The target is a UPF0033 domain-containing protein from Planctomycetota.

Target sequence: MTQEMTVDARGLACPIPVIRVRKALESISQGRVVVLVDEQVSVENVSRLARYLHCSHQCTACEGGFRIVIEKPGSGGEGP

Starting minibinder sequence: SRMRRIVRLVRREAERETDPRIREALYDAADVFHPVPLSDDELRRIAAKRPGLSPNDPDALAEFFIRANVDWARANQ

A model of the two together, with the target as the first chain:
Amino acid sequence: MTQEMTVDARGLACPIPVIRVRKALESISQGRVVVLVDEQVSVENVSRLARYLHCSHQCTACEGGFRIVIEKPGSGGEGP
Amino acid sequence: SRMRRIVRLVRREAERETDPRIREALYDAADVFHPVPLSDDELRRIAAKRPGLSPNDPDALAEFFIRANVDWARANQ
Repeated sequence: MTQEMTVDARGLACPIPVIRVRKALESISQGRVVVLVDEQVSVENVSRLARYLHCSHQCTACEGGFRIVIEKPGSGGEGP
Repeated sequence: SRMRRIVRLVRREAERETDPRIREALYDAADVFHPVPLSDDELRRIAAKRPGLSPNDPDALAEFFIRANVDWARANQ
């Protein structure tokens, strides 16, 4: 079953947003993690984490912050 | 580098911590800085939002990160 989780990290100080995103990605075998942050530094850090973990990501600016969608591939599936 | 010292100080605080939830939160903070270290510009931007916090003082920056993670971990019990 493909999982989708939402990590609302708006208002959280660095590095807590990245920690929560890492834990969410570790908690699923494959699927999607939607991240909400309100600082550009957090977008930059979450994006770097996604690349480090070989996950694709897409960021959309929105009122009140940023929304980042991270896709975790399945084990043995799509790698870099 | 400032980030290497910051990480070392956060890990040292985690080693001292007796509450396993707080200790885990501090190790998680230190560990995330390995793949996602903060640049000098990012440290300046973080410090600029906090009165009296110098981006050139890694000991003070580490204390800030330790406190933020401890407070968050306590609030999420």

All structures here are computed, and every effect on binding is a prediction that no experiment has tested.

## Variant 1: F33L

Problem: Binder F33, in helix 2, rests against target P15. Is F33L predicted to hold the target more firmly than the starting design, our first parent sequence?

Solution: No, less firmly. The variant has no reliable modeled placement, so its contacts are unknown. Leucine may be a poor substitute for a flat ring against proline.

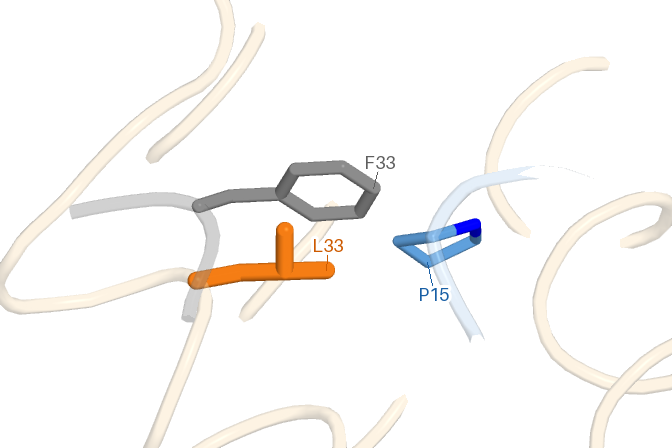
F33L beside target P15, with the old side chain in gray, the new one in orange and the target in blue. Dashes in these pictures mark polar contacts in a single prediction; some don't hold up in repeat predictions, and the text doesn't count them.

## Variant 2: I46W

Problem: Binder I46, in helix 3, touches target C14. How does I46W fare against the parent sequence?

Solution: It is predicted to fare far worse. Where this variant sits is uncertain, but tryptophan is plausibly too bulky for the space beside C14.

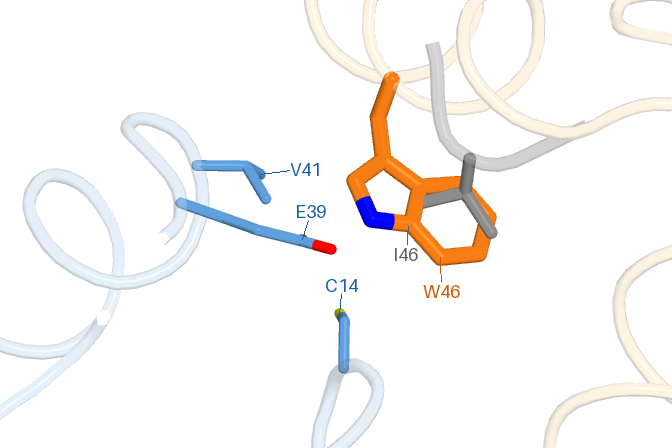
I46W with target C14, E39 and V41.

## Variant 3: E42Q

Problem: Binder E42, in helix 3, touches target V41 and forms a salt bridge with R48, while lying near the target's negative E44. Does E42Q strengthen binding?

Solution: Yes, predicted binding is much stronger, and this becomes the parent sequence. Q42 still touches V41 and hydrogen-bonds to target E44 and N45. Turning charge repulsion into hydrogen bonding with a similarly sized amide apparently outweighs the lost salt bridge.

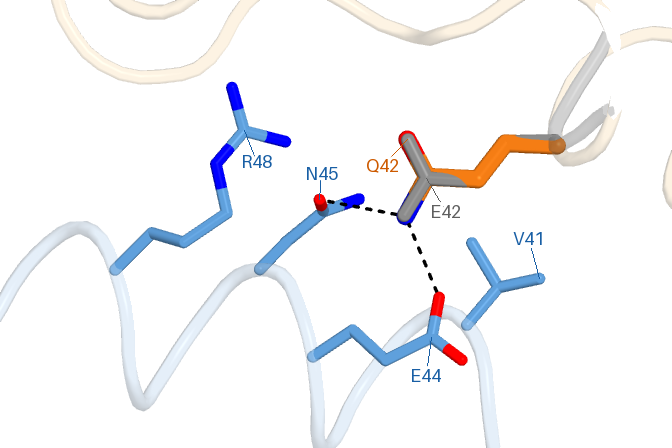
E42Q with target V41, E44, N45 and R48.

## Variant 4: P35I

Problem: Binder P35, at the end of helix 2, lies against target Y52. Will P35I let the binder engage more strongly?

Solution: Yes, more strongly in the model, so the parent sequence now carries P35I/E42Q. I35 keeps the Y52 contact and may cover the ring better. Nearby shifts could also matter: binder F33 gains target C14, while binder V32 and V36 lose target P15 and N45, respectively.

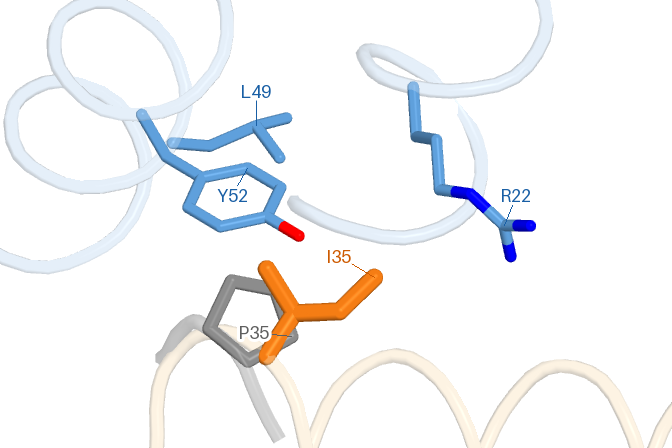
P35I with target R22, L49 and Y52.

## Variant 5: D28Y

Problem: Binder D28, in helix 2, touches target I19 and pairs with the positive K23. How does D28Y change affinity?

Solution: It lowers predicted affinity. Y28 contacts target I19, R22 and K23 and hydrogen-bonds to E26, but K23 loses its salt bridges to binder positions 28 and 24. The wider contact seems not to repay the lost charge pairing.

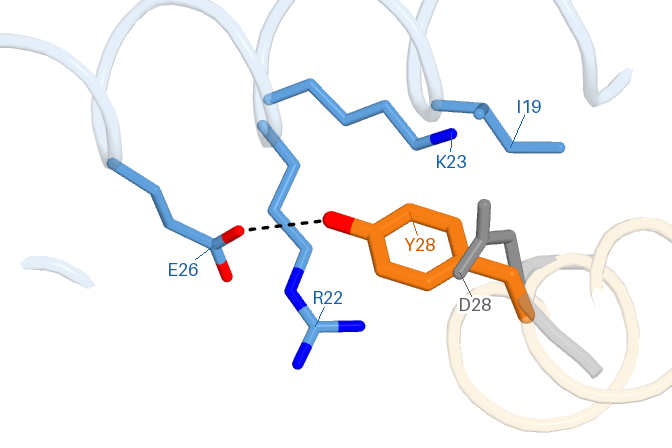
D28Y with target I19, R22, K23 and E26.

## Variant 6: F33L

Problem: Binder F33 now touches both C14 and P15 of the target. In this setting, does F33L leave the target more firmly bound?

Solution: No, the predicted hold is again weaker. L33 keeps P15 but loses C14, although binder I46 gains target V41. The phenyl ring probably spans this target loop better.

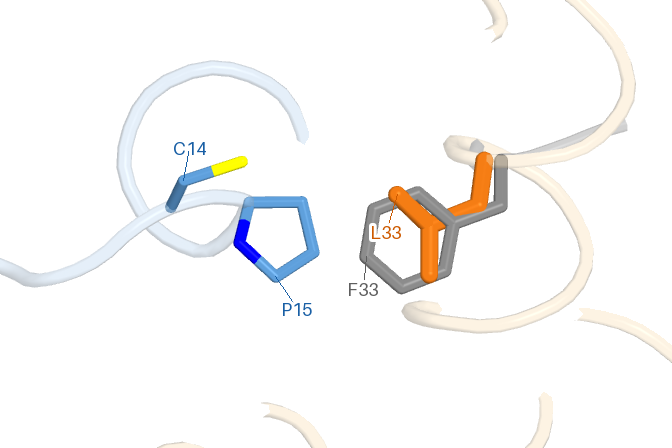
F33L with target C14 and P15.

## Variant 7: V36D

Problem: Binder V36, in the loop after helix 2, sits against target R48 and L49. How does V36D compare with the parent sequence?

Solution: It fares far worse in the prediction. D36 forms a salt bridge with R48 but leaves L49, and binder P37 loses its backbone hydrogen bond to R48. Despite new contacts elsewhere, a charge probably costs too much at this partly nonpolar site.

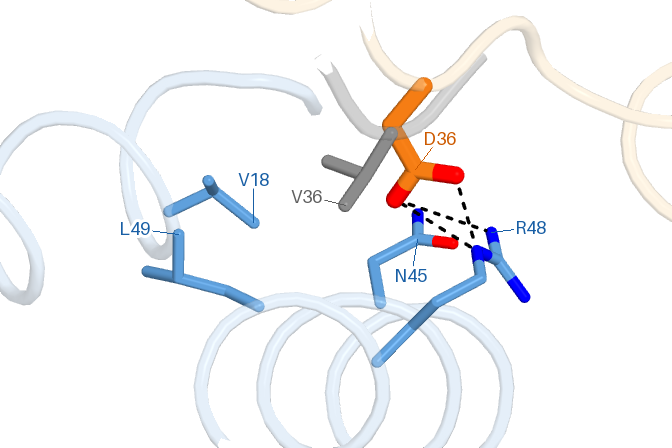
V36D with target V18, N45, R48 and L49.

## Variant 8: F65R

Problem: Binder F65, in helix 4, contacts target C14. Does the replacement F65R strengthen binding?

Solution: No, predicted binding gets much weaker. No dependable arrangement of the complex emerges, so we can only suspect that arginine's charge is hard to bury beside the cysteine.

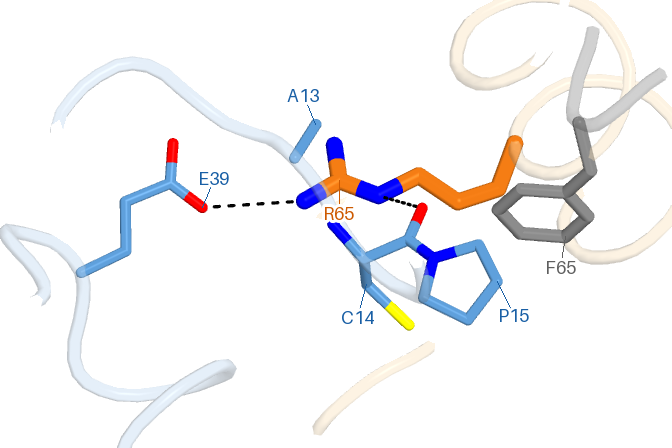
F65R with target A13, C14, P15 and E39.

## Variant 9: V32L

Problem: Binder V32, in helix 2, nestles against V18 and I19 on a target helix. Will V32L engage the target more strongly?

Solution: No, far less strongly, by prediction. L32 keeps both partners and adds target R22, so the contacts alone do not explain the drop. Perhaps the longer side chain fits poorly between the helices.

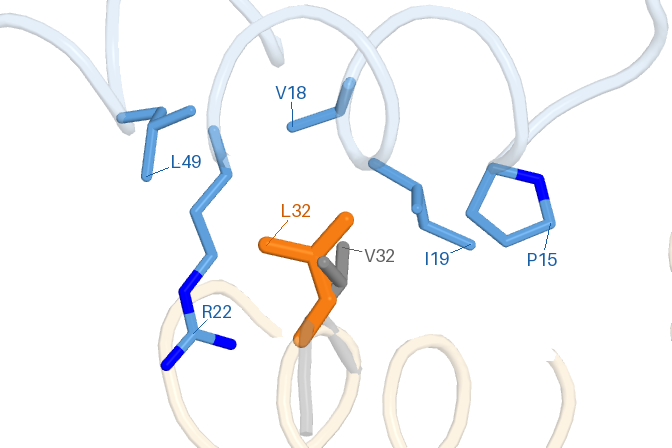
V32L with target V18, I19, R22 and their neighbors.

## Variant 10: F65A

Problem: F65A removes the binder ring that meets target C14. What does this do to affinity?

Solution: Predicted affinity falls. A65 makes no lasting contact with the target, though binder V32 regains target P15. Together with F65R, this suggests that the position needs a large nonpolar side chain.

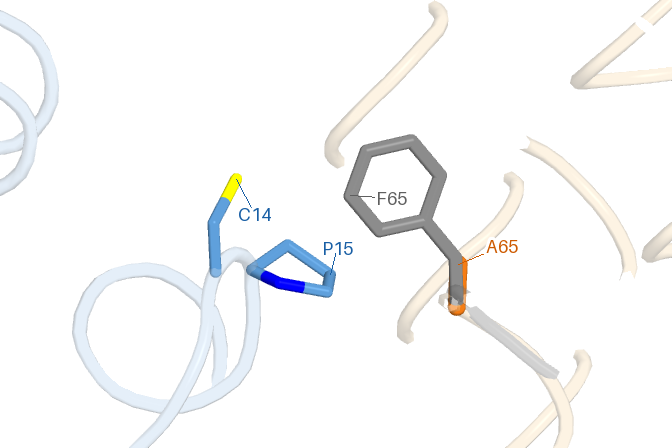
F65A with target C14 and P15.

## Variant 11: V32Y

Problem: Return to binder V32, against target V18 and I19. Does V32Y give a firmer hold than the parent sequence?

Solution: No, the computed hold is far weaker. Y32 adds target P15, and helix 3 gains contacts, but binder I35, P37 and I46 lose their links to target Y52, R48 and C14, respectively. As with leucine, extra bulk probably disturbs the fit.

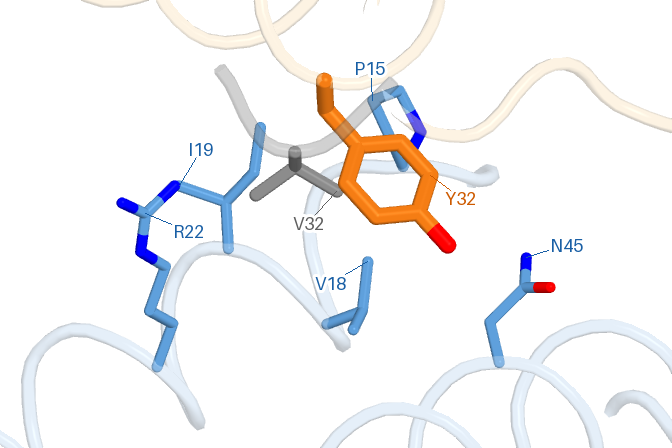
V32Y with target P15, V18, I19 and their neighbors.

## Variant 12: L38F

Problem: Binder L38, in the loop before helix 3, touches target C14. How would you expect L38F to fare?

Solution: It is predicted to fare worse. F38 reaches target V41 and N45 as well as C14, but binder F33 loses its own C14 contact. The new ring may be crowding a useful neighbor.

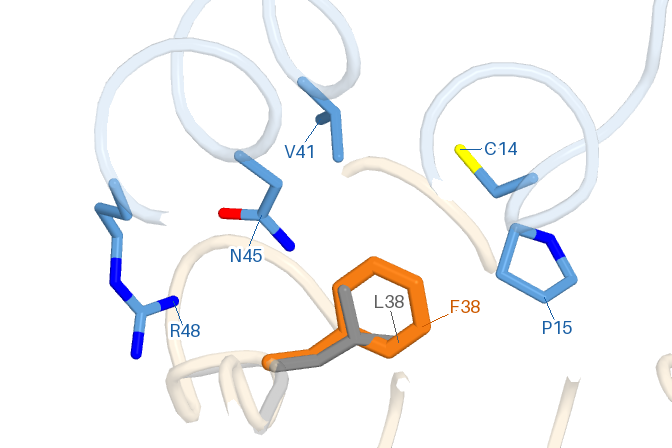
L38F with target C14, V41, N45 and their neighbors.

## Variant 13: A29V

Problem: Binder A29, in helix 2, faces and touches target P15. Does A29V strengthen binding?

Solution: No, predicted binding stays about the same, and the parent sequence keeps alanine. V29 touches target I19 as well as P15. There seems to be room for a little more bulk, but no reward for it.

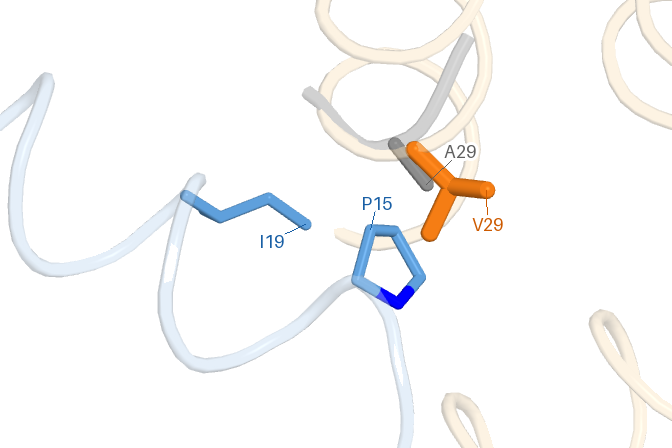
A29V with target P15 and I19.

## Variant 14: F33Y

Problem: F33Y adds a hydroxyl to the binder ring lying on target C14 and P15. Will the binder engage more strongly?

Solution: No, much less strongly in the model. Y33 retains only P15, while binder F65 loses target C14 and binder R45 loses target V41. With the leucine results, this suggests a site sensitive to both shape and polarity.

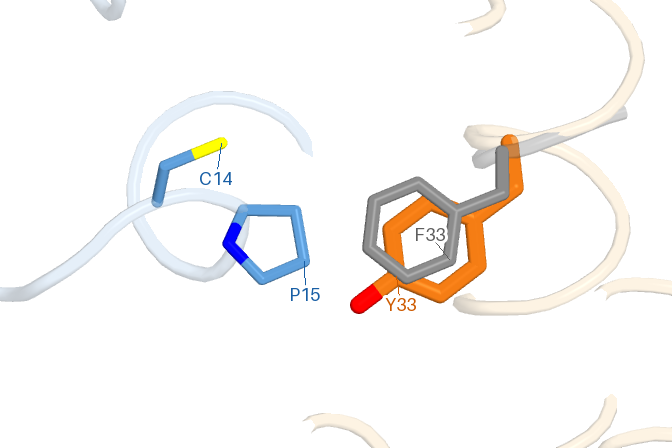
F33Y with target C14 and P15.

## Variant 15: V36R

Problem: Consider again binder V36, which meets target R48 and L49. How does V36R change affinity?

Solution: Predicted affinity drops sharply. R36 touches target R48 and Y52 but not L49. Among other shifts, binder I35 loses Y52 and binder P37 loses its hydrogen bond to R48. Both charges tried here lose L49 and that bond, which argues for a compact nonpolar residue.

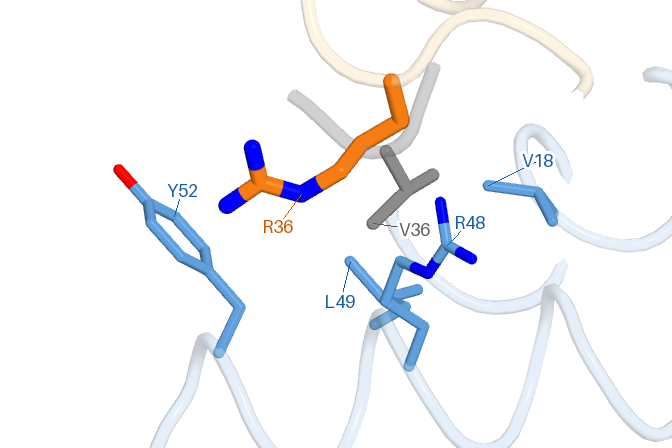
V36R with target V18, R48, L49 and Y52.

## Variant 16: D28V

Problem: Binder D28 combines a contact to target I19 with a salt bridge to K23. Does D28V leave the target bound more firmly?

Solution: No, less firmly, as modeled. V28 keeps I19, but neither it nor binder E24 pairs with K23. As with tyrosine, the missing negative charge is the likely cause.

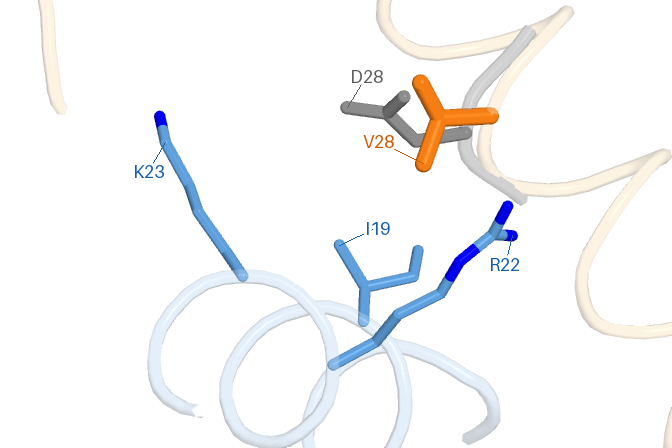
D28V with target I19, R22 and K23.

## Variant 17: A29Y

Problem: A29Y puts an aromatic ring where the binder's methyl group meets target P15. How does this variant fare?

Solution: Far worse than the parent sequence, by prediction. Y29 touches target P15 and I19, just as valine did, but binder D28 loses I19. Tyrosine probably exceeds the space that accommodated valine.

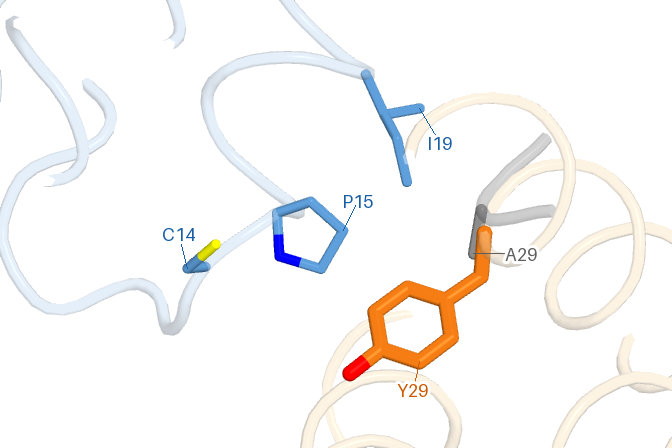
A29Y with target C14, P15 and I19.

## Variant 18: E24R

Problem: Binder E24, in helix 2, forms a salt bridge with target K23. Does reversing its charge with E24R strengthen binding?

Solution: No, predicted binding is about the same, and E24 stays. R24 puts a positive charge near K23 with no evident penalty, perhaps because water screens the pair. The bridge from binder D28 therefore looks like the more important one.

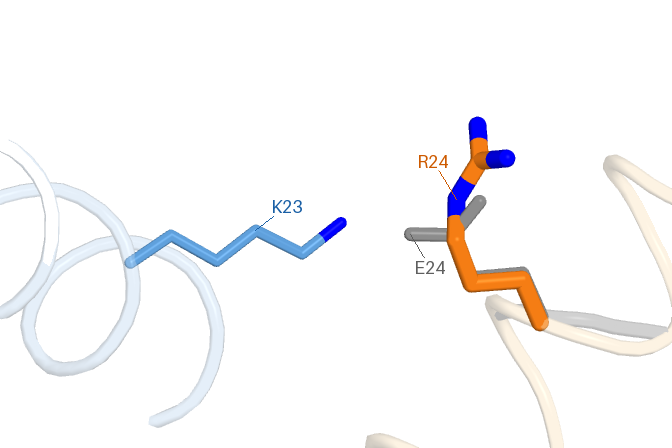
E24R with target K23.

## Variant 19: R45I

Problem: Binder R45, in helix 3, lies on target V41 and forms a salt bridge with E44. Will R45I engage the target more strongly?

Solution: No, about as strongly in the model, and the replacement is not kept. I45 holds on to V41 without the bridge, so the nonpolar contact may be enough here.

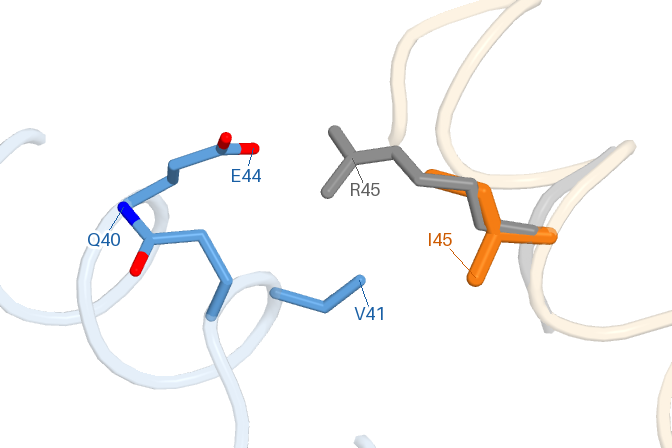
R45I with target Q40, V41 and E44.

## What the target wants

The best design overall is P35I/E42Q, predicted to bind far better than the start, with a confidently modeled interface.

Final sequence: SRMRRIVRLVRREAERETDPRIREALYDAADVFHIVPLSDDQLRRIAAKRPGLSPNDPDALAEFFIRANVDWARANQ

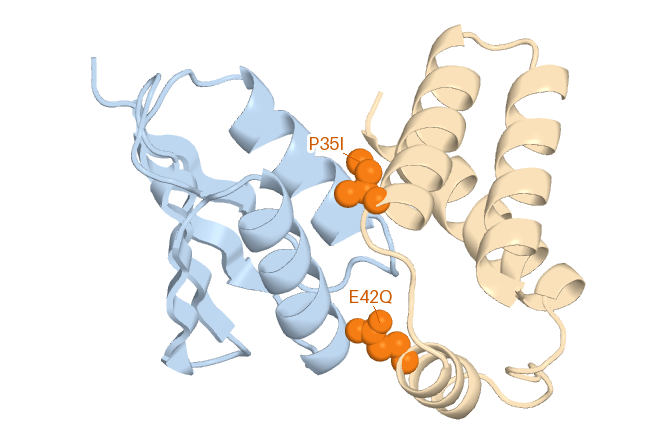
The final complex, with the target in pale blue, the binder in pale orange and the P35I/E42Q side chains as orange spheres.

The predictions favor a closely fitted nonpolar surface around target C14 and P15, supplied by binder F33, L38, I46 and F65. They prefer phenylalanine at 33 and 65, and aliphatic side chains over larger rings at 38 and 46. Nearby, binder position 29 suits alanine or valine, 32 and 36 suit valine, and 35 suits isoleucine against target Y52. Binder N69 and W72 also touch the target around I16, but were never varied.

Among polar contacts, the predictions favor a neutral amide at binder position 42, facing target E44 and N45, and an acid at 28, facing target K23. The charges at binder positions 24 and 45 appear dispensable. The models argue against extra bulk at 32, a large ring at 29, a hydroxyl at 33 and charge at 36 or 65, even where a replacement reaches more of the target.